# Side-chain swaps in a minibinder against a bacterial Lcl C-terminal domain-containing protein

The target is a bacterial Lcl C-terminal domain-containing protein.

Target sequence: MQNMIKKCGISATGTWGISAILAFSCLLLLTSPCRAANFTVNGNGTVTDNLTRLMWQQEDDEVLRNWDAAIDYCETLALAGYEDWRLPNIRELQSITDDSRYDPAIDSVAFPGTDSTLYRSSSTSASMAENSWSVNFSNGNVSSNFKTNNYFVRCVRGGK

Starting minibinder sequence: SNVEELIAALEKLKENGVYSPDVGDHIIDGVRKADAGEVDSTAITVEQLEKELEEAEELKEYNPNIAELLEEFREALEKVKNQ

Folding the sequences together gives this model.
């Protein structure tokens, strides 16, 4: 018996490709609305955010970097045939948090292996230029940190 | 004192991750220096804290679970500003 898949925009599409085609219905009923997936896993190490249209590095490389090194890493990254990666600003990085989750506060199917700790943004603190904003993915909170501290990095492209 | 209430509010922001521990300690130490009358570059003034609060409040729509802590910080800062 298959039921339902959730429907129309079923959440993940990975290498299964067409898992949703096996729709057999029990009763889908159910009153549940169809939900579009927030993210499309592209199958090449990238994830597209369907709301913002930004493309994200799916899995970070588990290397801690200071602010300057984080910028350089994303600017030199070649991934999935793209070379226009960059360090996200704080609003972009916040946009991939998931307030309904914690440890980590992110869709872990779309972003497997995300550490439940600080990830850097490119955004300098307006009041304290030696600081930049980061997101703590344990709970999705923003945090002000010294640019010299070493944190994880997830690169983004698009939005230009 | 109003300054100690401000420091207590900053401690709560640090404990809840708005500031990393080292940044939070740096800010609190700077507030204590300013209260003691020091004027060097490590003292942190009410004006600097007001700018920091404005920036943090702009980010709260992305991080709503800290909104109550930011309100407590704002209230403490206003007491220091008006003393």
């Amino acid at each position: 018996m298959q039921n339902m898949i959730k429907k129309c925009g079923i959440s993940a599409t990975g290498t299964w490709g067409i898992s949703a085609i096996l729709a057999f219905s029990c009763l889908l009923l159910l009153t549940s609305p169809c939900r579009a997936a927030n993210f499309t896993v592209n199958g090449n190490g990238t994830v597209t955010d369907n709301l913002t249209r930004l493309m994200w590095q799916q899995e970070d490389d588990e290397v801690l970097r200071n602010w300057d090194a984080a910028i350089d890493y994303c600017e030199t990254l070649a991934l999935a045939g793209y070379e226009d990666w960059r360090l996200p600003n704080i609003r972009e990085l916040q946009s991939i948090t998931d307030d309904s989750r914690y440890d980590p506060a992110i869709d872990s199917v779309a972003f497997p292996g995300t550490d439940s700790t600080l990830y850097r943004s490119s955004s300098t603190s307006a009041s304290m230029a030696e600081n930049s904003w980061s997101v703590n993915f344990s709970n999705g909170n923003v945090s002000s940190n010294f640019k010299t501290n070493n944190y994880f990095v997830r690169c983004v492209r698009g939005g230009k | 004192s109003n300054v100690e209430e401000l420091i207590a509010a900053l401690e709560k922001l640090k404990e809840n991750g708005v500031y990393s521990p080292d940044v939070g300690d740096h800010i609190i130490d700077g507030v204590r220096k300013a209260d003691a009358g020091e004027v060097d570059s490590t003292a942190i003034t009410v004006e600097q804290l007001e700018k920091e609060l404005e920036e943090a409040e702009e980010l709260k729509e992305y991080n709503p679970n800290i909104a109550e802590l930011l309100e407590e910080f704002r209230e403490a800062l206003e007491k220091v500003k008006n003393q």

All structures and binding effects described here are computed by a model rather than measured.

## E55→L

E55→L: a worse binder, by prediction. In the parent sequence, E55 of binder helix 3 hydrogen-bonds to target S125 and W133 and to the backbone of target A126, while packing against all three. The leucine candidate cannot be placed on the target with confidence, so its contacts are unknown.

Leucine offers a hydrocarbon surface, but its side chain cannot form hydrogen bonds. This patch therefore probably needs a polar partner. The binder keeps E55.

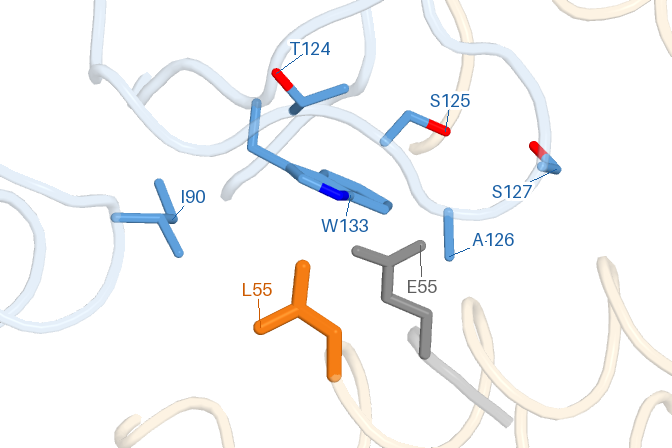
E55→L, with the old side chain in gray, the new one in orange, and target residues including S125, A126 and W133 in blue. Each close-up shows one of several predicted models, with close polar atoms joined by dashes; the discussion ignores those that don't recur across predictions.

## H26→K

In the presence of H26→K, predicted binding to the target appears enhanced. H26, in binder helix 2, rests against target F146. Lysine preserves that contact and adds a salt bridge to target E130.

The likely advantage is that lysine serves both neighbors: its methylene groups can lie against the aromatic ring while its positive tip reaches the carboxylate. Histidine is shorter and mostly uncharged at neutral pH. This candidate becomes the parent sequence.

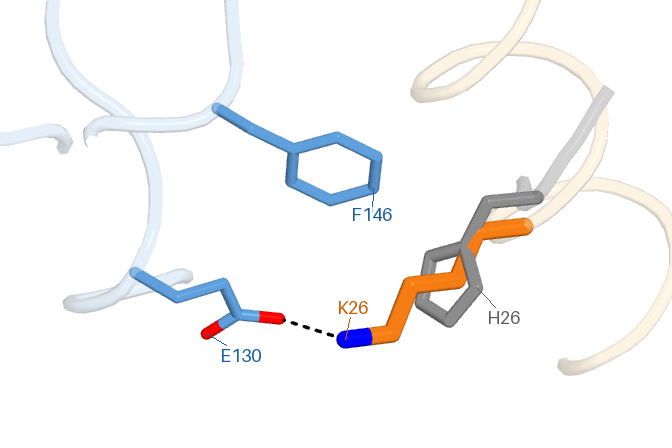
H26→K beside target E130 and F146.

## V39→F

With V39→F, the candidate likely ranks below the parent sequence in predicted binding. Position 39 lies in a binder loop, where neither valine nor phenylalanine makes lasting contact with the target. Elsewhere, binder V23 loses its packing against target N131, and a hydrogen bond to target S125 passes from binder E52 to E55.

The bulky ring may shift how the binder sits, although no direct contact explains the decline. V39 stays.

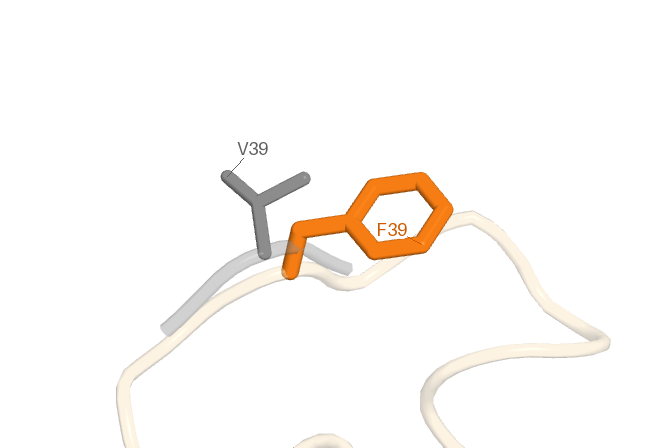
V39→F, with the old binder laid onto the new pose and no target residue near enough to be drawn.

## L59→H/K60→I

Bottom line on L59→H/K60→I: predicted binding is essentially unaffected. L59, in binder helix 3, packs against target I90, R91, W133 and V142, and its backbone hydrogen-bonds to target Q94. Histidine retains the I90, W133 and Q94 contacts but gives up the others. Next door, binder K60 has no stable partner on the target, whereas isoleucine reaches target V142. The hydrogen bond to target S125 again moves from binder E52 to E55.

The swaps may compensate for each other, with one taking over packing that the other surrenders. Neither is carried forward.

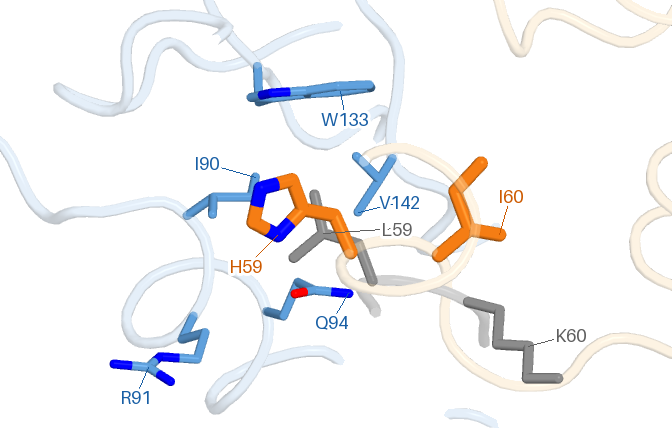
L59→H/K60→I among target I90, R91, Q94, W133 and V142.

## I66→Y

In the I66→Y variant, the modelled interaction with the target is weakened. I66, in binder helix 4, only grazes target N141. Tyrosine packs against that residue and hydrogen-bonds both to it and to the backbone of target V142. Binder L59 also gains packing against target Q94.

These added contacts do not explain the loss. Accommodating a large ring, or removing water from its hydroxyl, may cost more than the new bonds repay. The parent sequence retains I66.

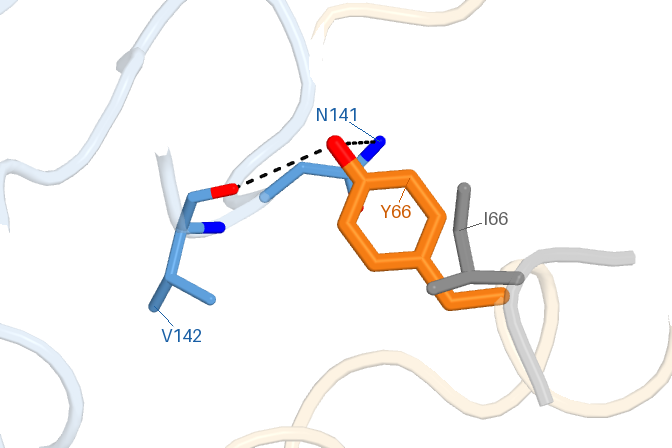
I66→Y next to target N141 and V142.

## V23→I/E61→L

Here V23→I/E61→L sharply lowers predicted binding. V23, in binder helix 2, nestles against target N131, N145 and F146, and isoleucine touches the same residues. Binder position 61 lies in a loop and has no persistent target contact before or after the swap.

The contacts leave the drop unexplained. An extra carbon might crowd a snug site at position 23, or leucine might suit the loop less well than a charged glutamate. The two effects cannot be separated, and both swaps are discarded.

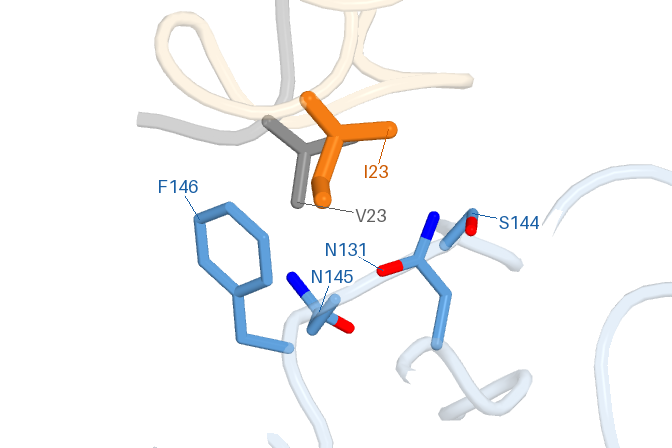
V23→I with target N131, S144, N145 and F146.

## K26→R/L59→N

K26→R/L59→N: a far worse binder in the prediction. Arginine at binder position 26 maintains the salt bridge to target E130 but loses lysine's packing against target F146. Asparagine at binder position 59 touches only target V142, giving up I90, R91, W133 and the backbone hydrogen bond to Q94. The backbone of binder G17 also loses its bond to target S143.

Both swaps remove packing against aromatic residues, a plausible source of the penalty, but neither can be blamed alone. K26 and L59 remain.

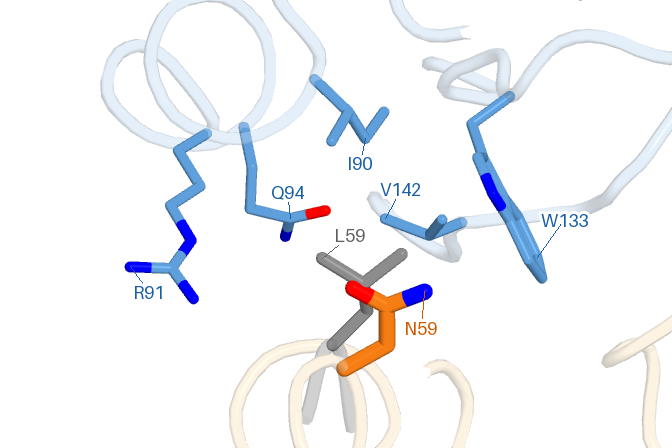
L59→N amid target I90, R91, Q94, W133 and V142.

## Y62→L

In the presence of Y62→L, computed binding appears largely unaffected. In the current parent sequence, binder loop residue Y62 merely brushes target D99. Leucine settles against target T97, D99 and G140, while binder I66 gains packing against target N141.

The aromatic ring and its hydroxyl thus seem dispensable, and the replacement contacts bring no clear benefit. The swap is not adopted.

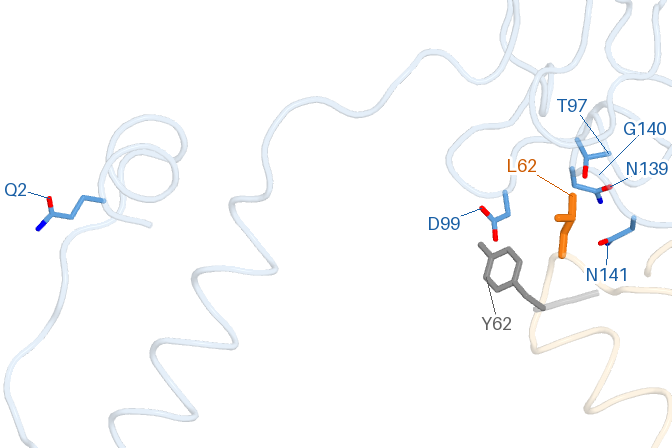
Y62→L with nearby target residues including T97, D99, G140 and N141.

## S20→A/Y62→Q

With S20→A/Y62→Q, the candidate is expected to rank below the parent sequence as a binder. S20, in a binder loop, makes a backbone-to-backbone hydrogen bond with target S144, and its hydroxyl also bonds to that residue's backbone. Alanine keeps only the first of these. At binder position 62, glutamine exchanges tyrosine's light touch on target D99 for packing against target Q94.

Loss of the serine hydroxyl is a reasonable explanation, especially as position 62 tolerates leucine. Glutamine could carry its own penalty, however, so the cause remains uncertain. Neither swap is kept.

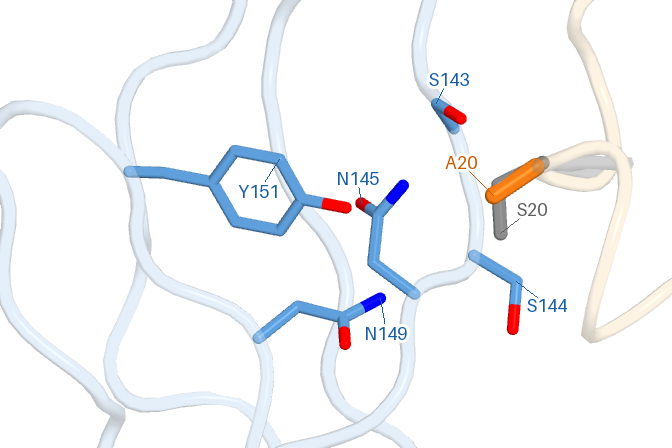
S20→A alongside target S143, S144, N145, N149 and Y151.

## E58→Y

Bottom line on E58→Y: much poorer predicted binding. E58, in binder helix 3, hydrogen-bonds to target R91 through its backbone. The tyrosine candidate yields no reliable bound arrangement.

Tyrosine could in principle make the same backbone bond, so that contact alone does not explain the result. The ring may be too bulky, or a negative charge may be useful near the target's arginine. E58 is retained.

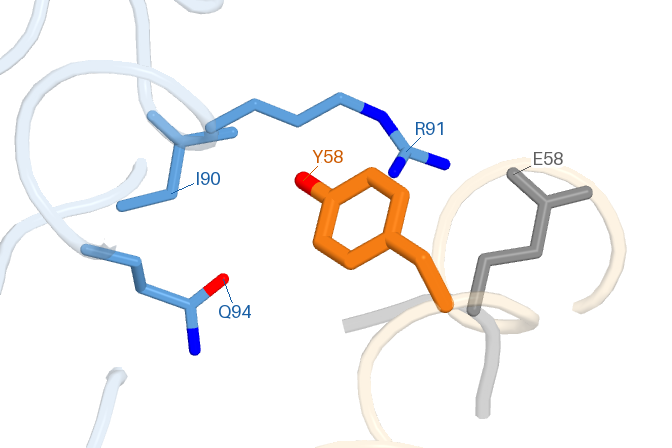
E58→Y with target I90, R91 and Q94.

## V46→I/A56→L

In the V46→I/A56→L variant, the predicted interaction with the target is strengthened. Both positions belong to binder helix 3. Residue 46 makes no sustained target contact as either valine or isoleucine. A56 scarcely reaches target W133, whereas the longer leucine packs against it.

Covering more of the tryptophan ring could help, but so could an indirect effect of isoleucine, which generally suits a helix better than valine does. This candidate cannot distinguish the two. Both swaps enter the parent sequence.

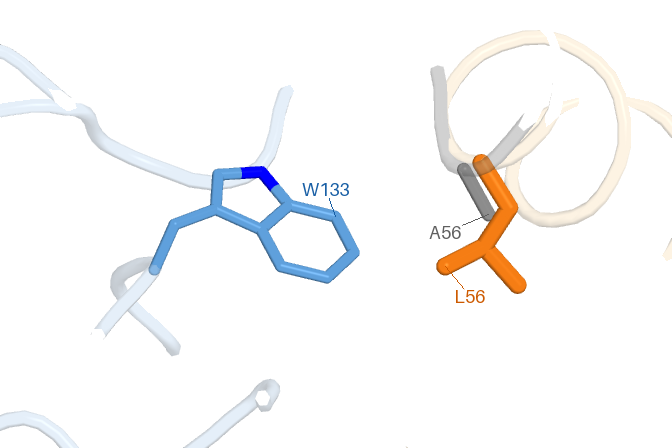
A56→L beside target W133.

## K60→H

Here K60→H greatly raises predicted binding. Lysine at this position in binder helix 3 has no steady hold on the target. Histidine packs against target V142 and hydrogen-bonds to its backbone, and binder E52 gains packing against target M128.

The compact imidazole ring seems well suited to this target strand because it supplies both a packing surface and a polar nitrogen. The earlier isoleucine also reaches target V142 but cannot form a side-chain hydrogen bond, although its pairing with L59→H limits the comparison. H60 joins the parent sequence.

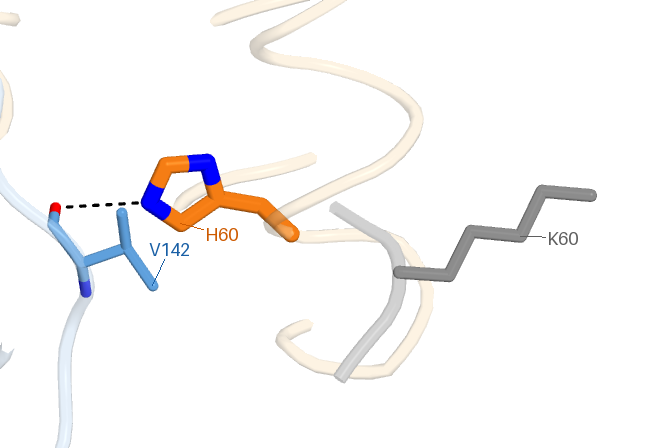
K60→H next to target V142.

## L59→P

L59→P: a much worse binder, as modelled. Proline at binder position 59 preserves the backbone hydrogen bond to target Q94 and the contact with target V142, but loses leucine's packing against target I90 and W133. It may also distort helix 3, since it lacks a backbone amide hydrogen.

The proline and asparagine candidates both lose these two target contacts and fall steeply, while the L59→H/K60→I candidate keeps them and holds level. That pattern suggests that covering this hydrophobic pair is the position's main job. L59 stays.

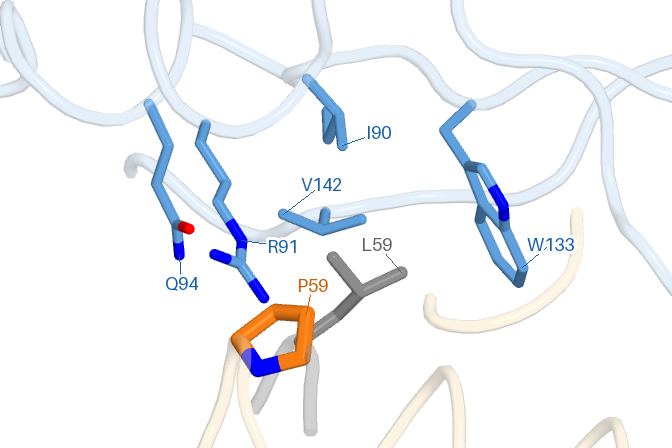
L59→P among target I90, R91, Q94, W133 and V142.

## E58→D

In the presence of E58→D, modelled binding appears about the same. Binder E58 meets target R91 through a backbone hydrogen bond, whereas the shorter aspartate forms a salt bridge with it.

The exchange brings no evident gain, perhaps because water competes for the charged groups. Taken with the tyrosine candidate, it suggests that the site accepts either acid but is sensitive to bulk or loss of charge. The parent sequence keeps E58.

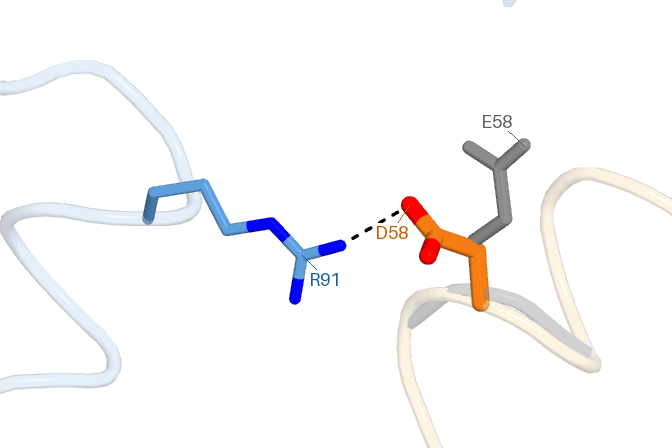
E58→D beside target R91.

## L56→A

With L56→A, the candidate likely ranks alongside the parent sequence in predicted binding. Restoring alanine at binder position 56 reduces the packing on target W133 to a glancing touch, and binder E52 loses its hydrogen bond to target S125.

Leucine therefore appears unnecessary once binder I46 and H60 are present. The earlier gain from V46→I/A56→L may owe something to I46, or H60 may now mask leucine's contribution. The reversion offers no advantage, and L56 remains.

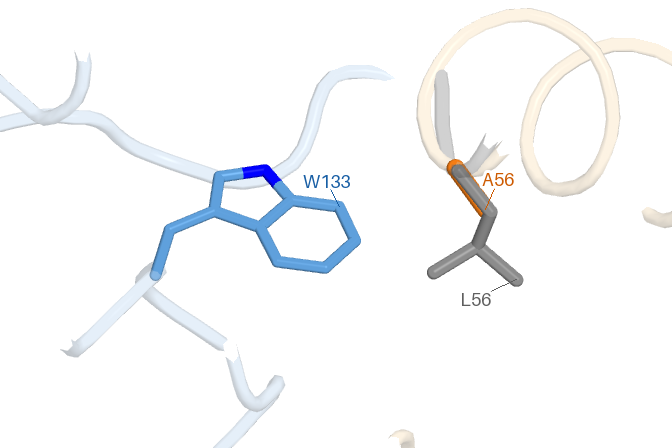
L56→A next to target W133.

## The design carrying H26→K/V46→I/A56→L/K60→H

The best design overall combines these four swaps. It is predicted to bind far better than the starting minibinder, and its interface is modelled with confidence.

Final sequence: SNVEELIAALEKLKENGVYSPDVGDKIIDGVRKADAGEVDSTAITIEQLEKELEELEELHEYNPNIAELLEEFREALEKVKNQ

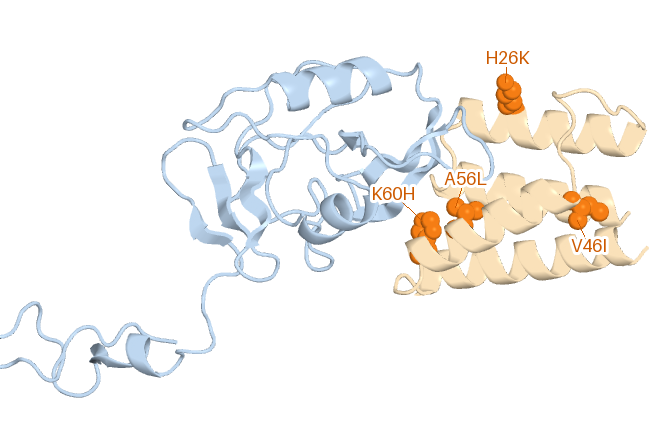
The whole final complex, with the target in pale blue, the binder in pale orange and the side chains of H26→K/V46→I/A56→L/K60→H as orange spheres.

## What this target wants from a binder

The predictions favor a binder that follows the target strand from N141 to F146 and covers the nearby hydrophobic residues. Binder loop residues G17, V18 and S20 supply backbone hydrogen bonds to target S143 and S144, and the serine hydroxyl is probably worth keeping. In binder helix 2, a compact valine fits position 23, while position 26 favors a lysine that both pairs with target E130 and lies against target F146.

In binder helix 3, the favored residues are a hydrogen-bonding glutamate at 55, either acid at 58, and a side chain at 59, such as leucine, that covers target I90 and W133. Histidine at binder position 60, bonded to the backbone of target V142, gives the largest predicted gain from a single swap. Binder positions 56 and 62 are more permissive, accepting alanine or leucine and tyrosine or leucine, respectively.

The predictions disfavor leucine at binder position 55, proline at 59, and the aromatic replacements tried at 39, 58 and 66. Extra contacts alone do not ensure better predicted binding. Both single swaps that improve it combine packing with a polar bond to a complementary group on the target.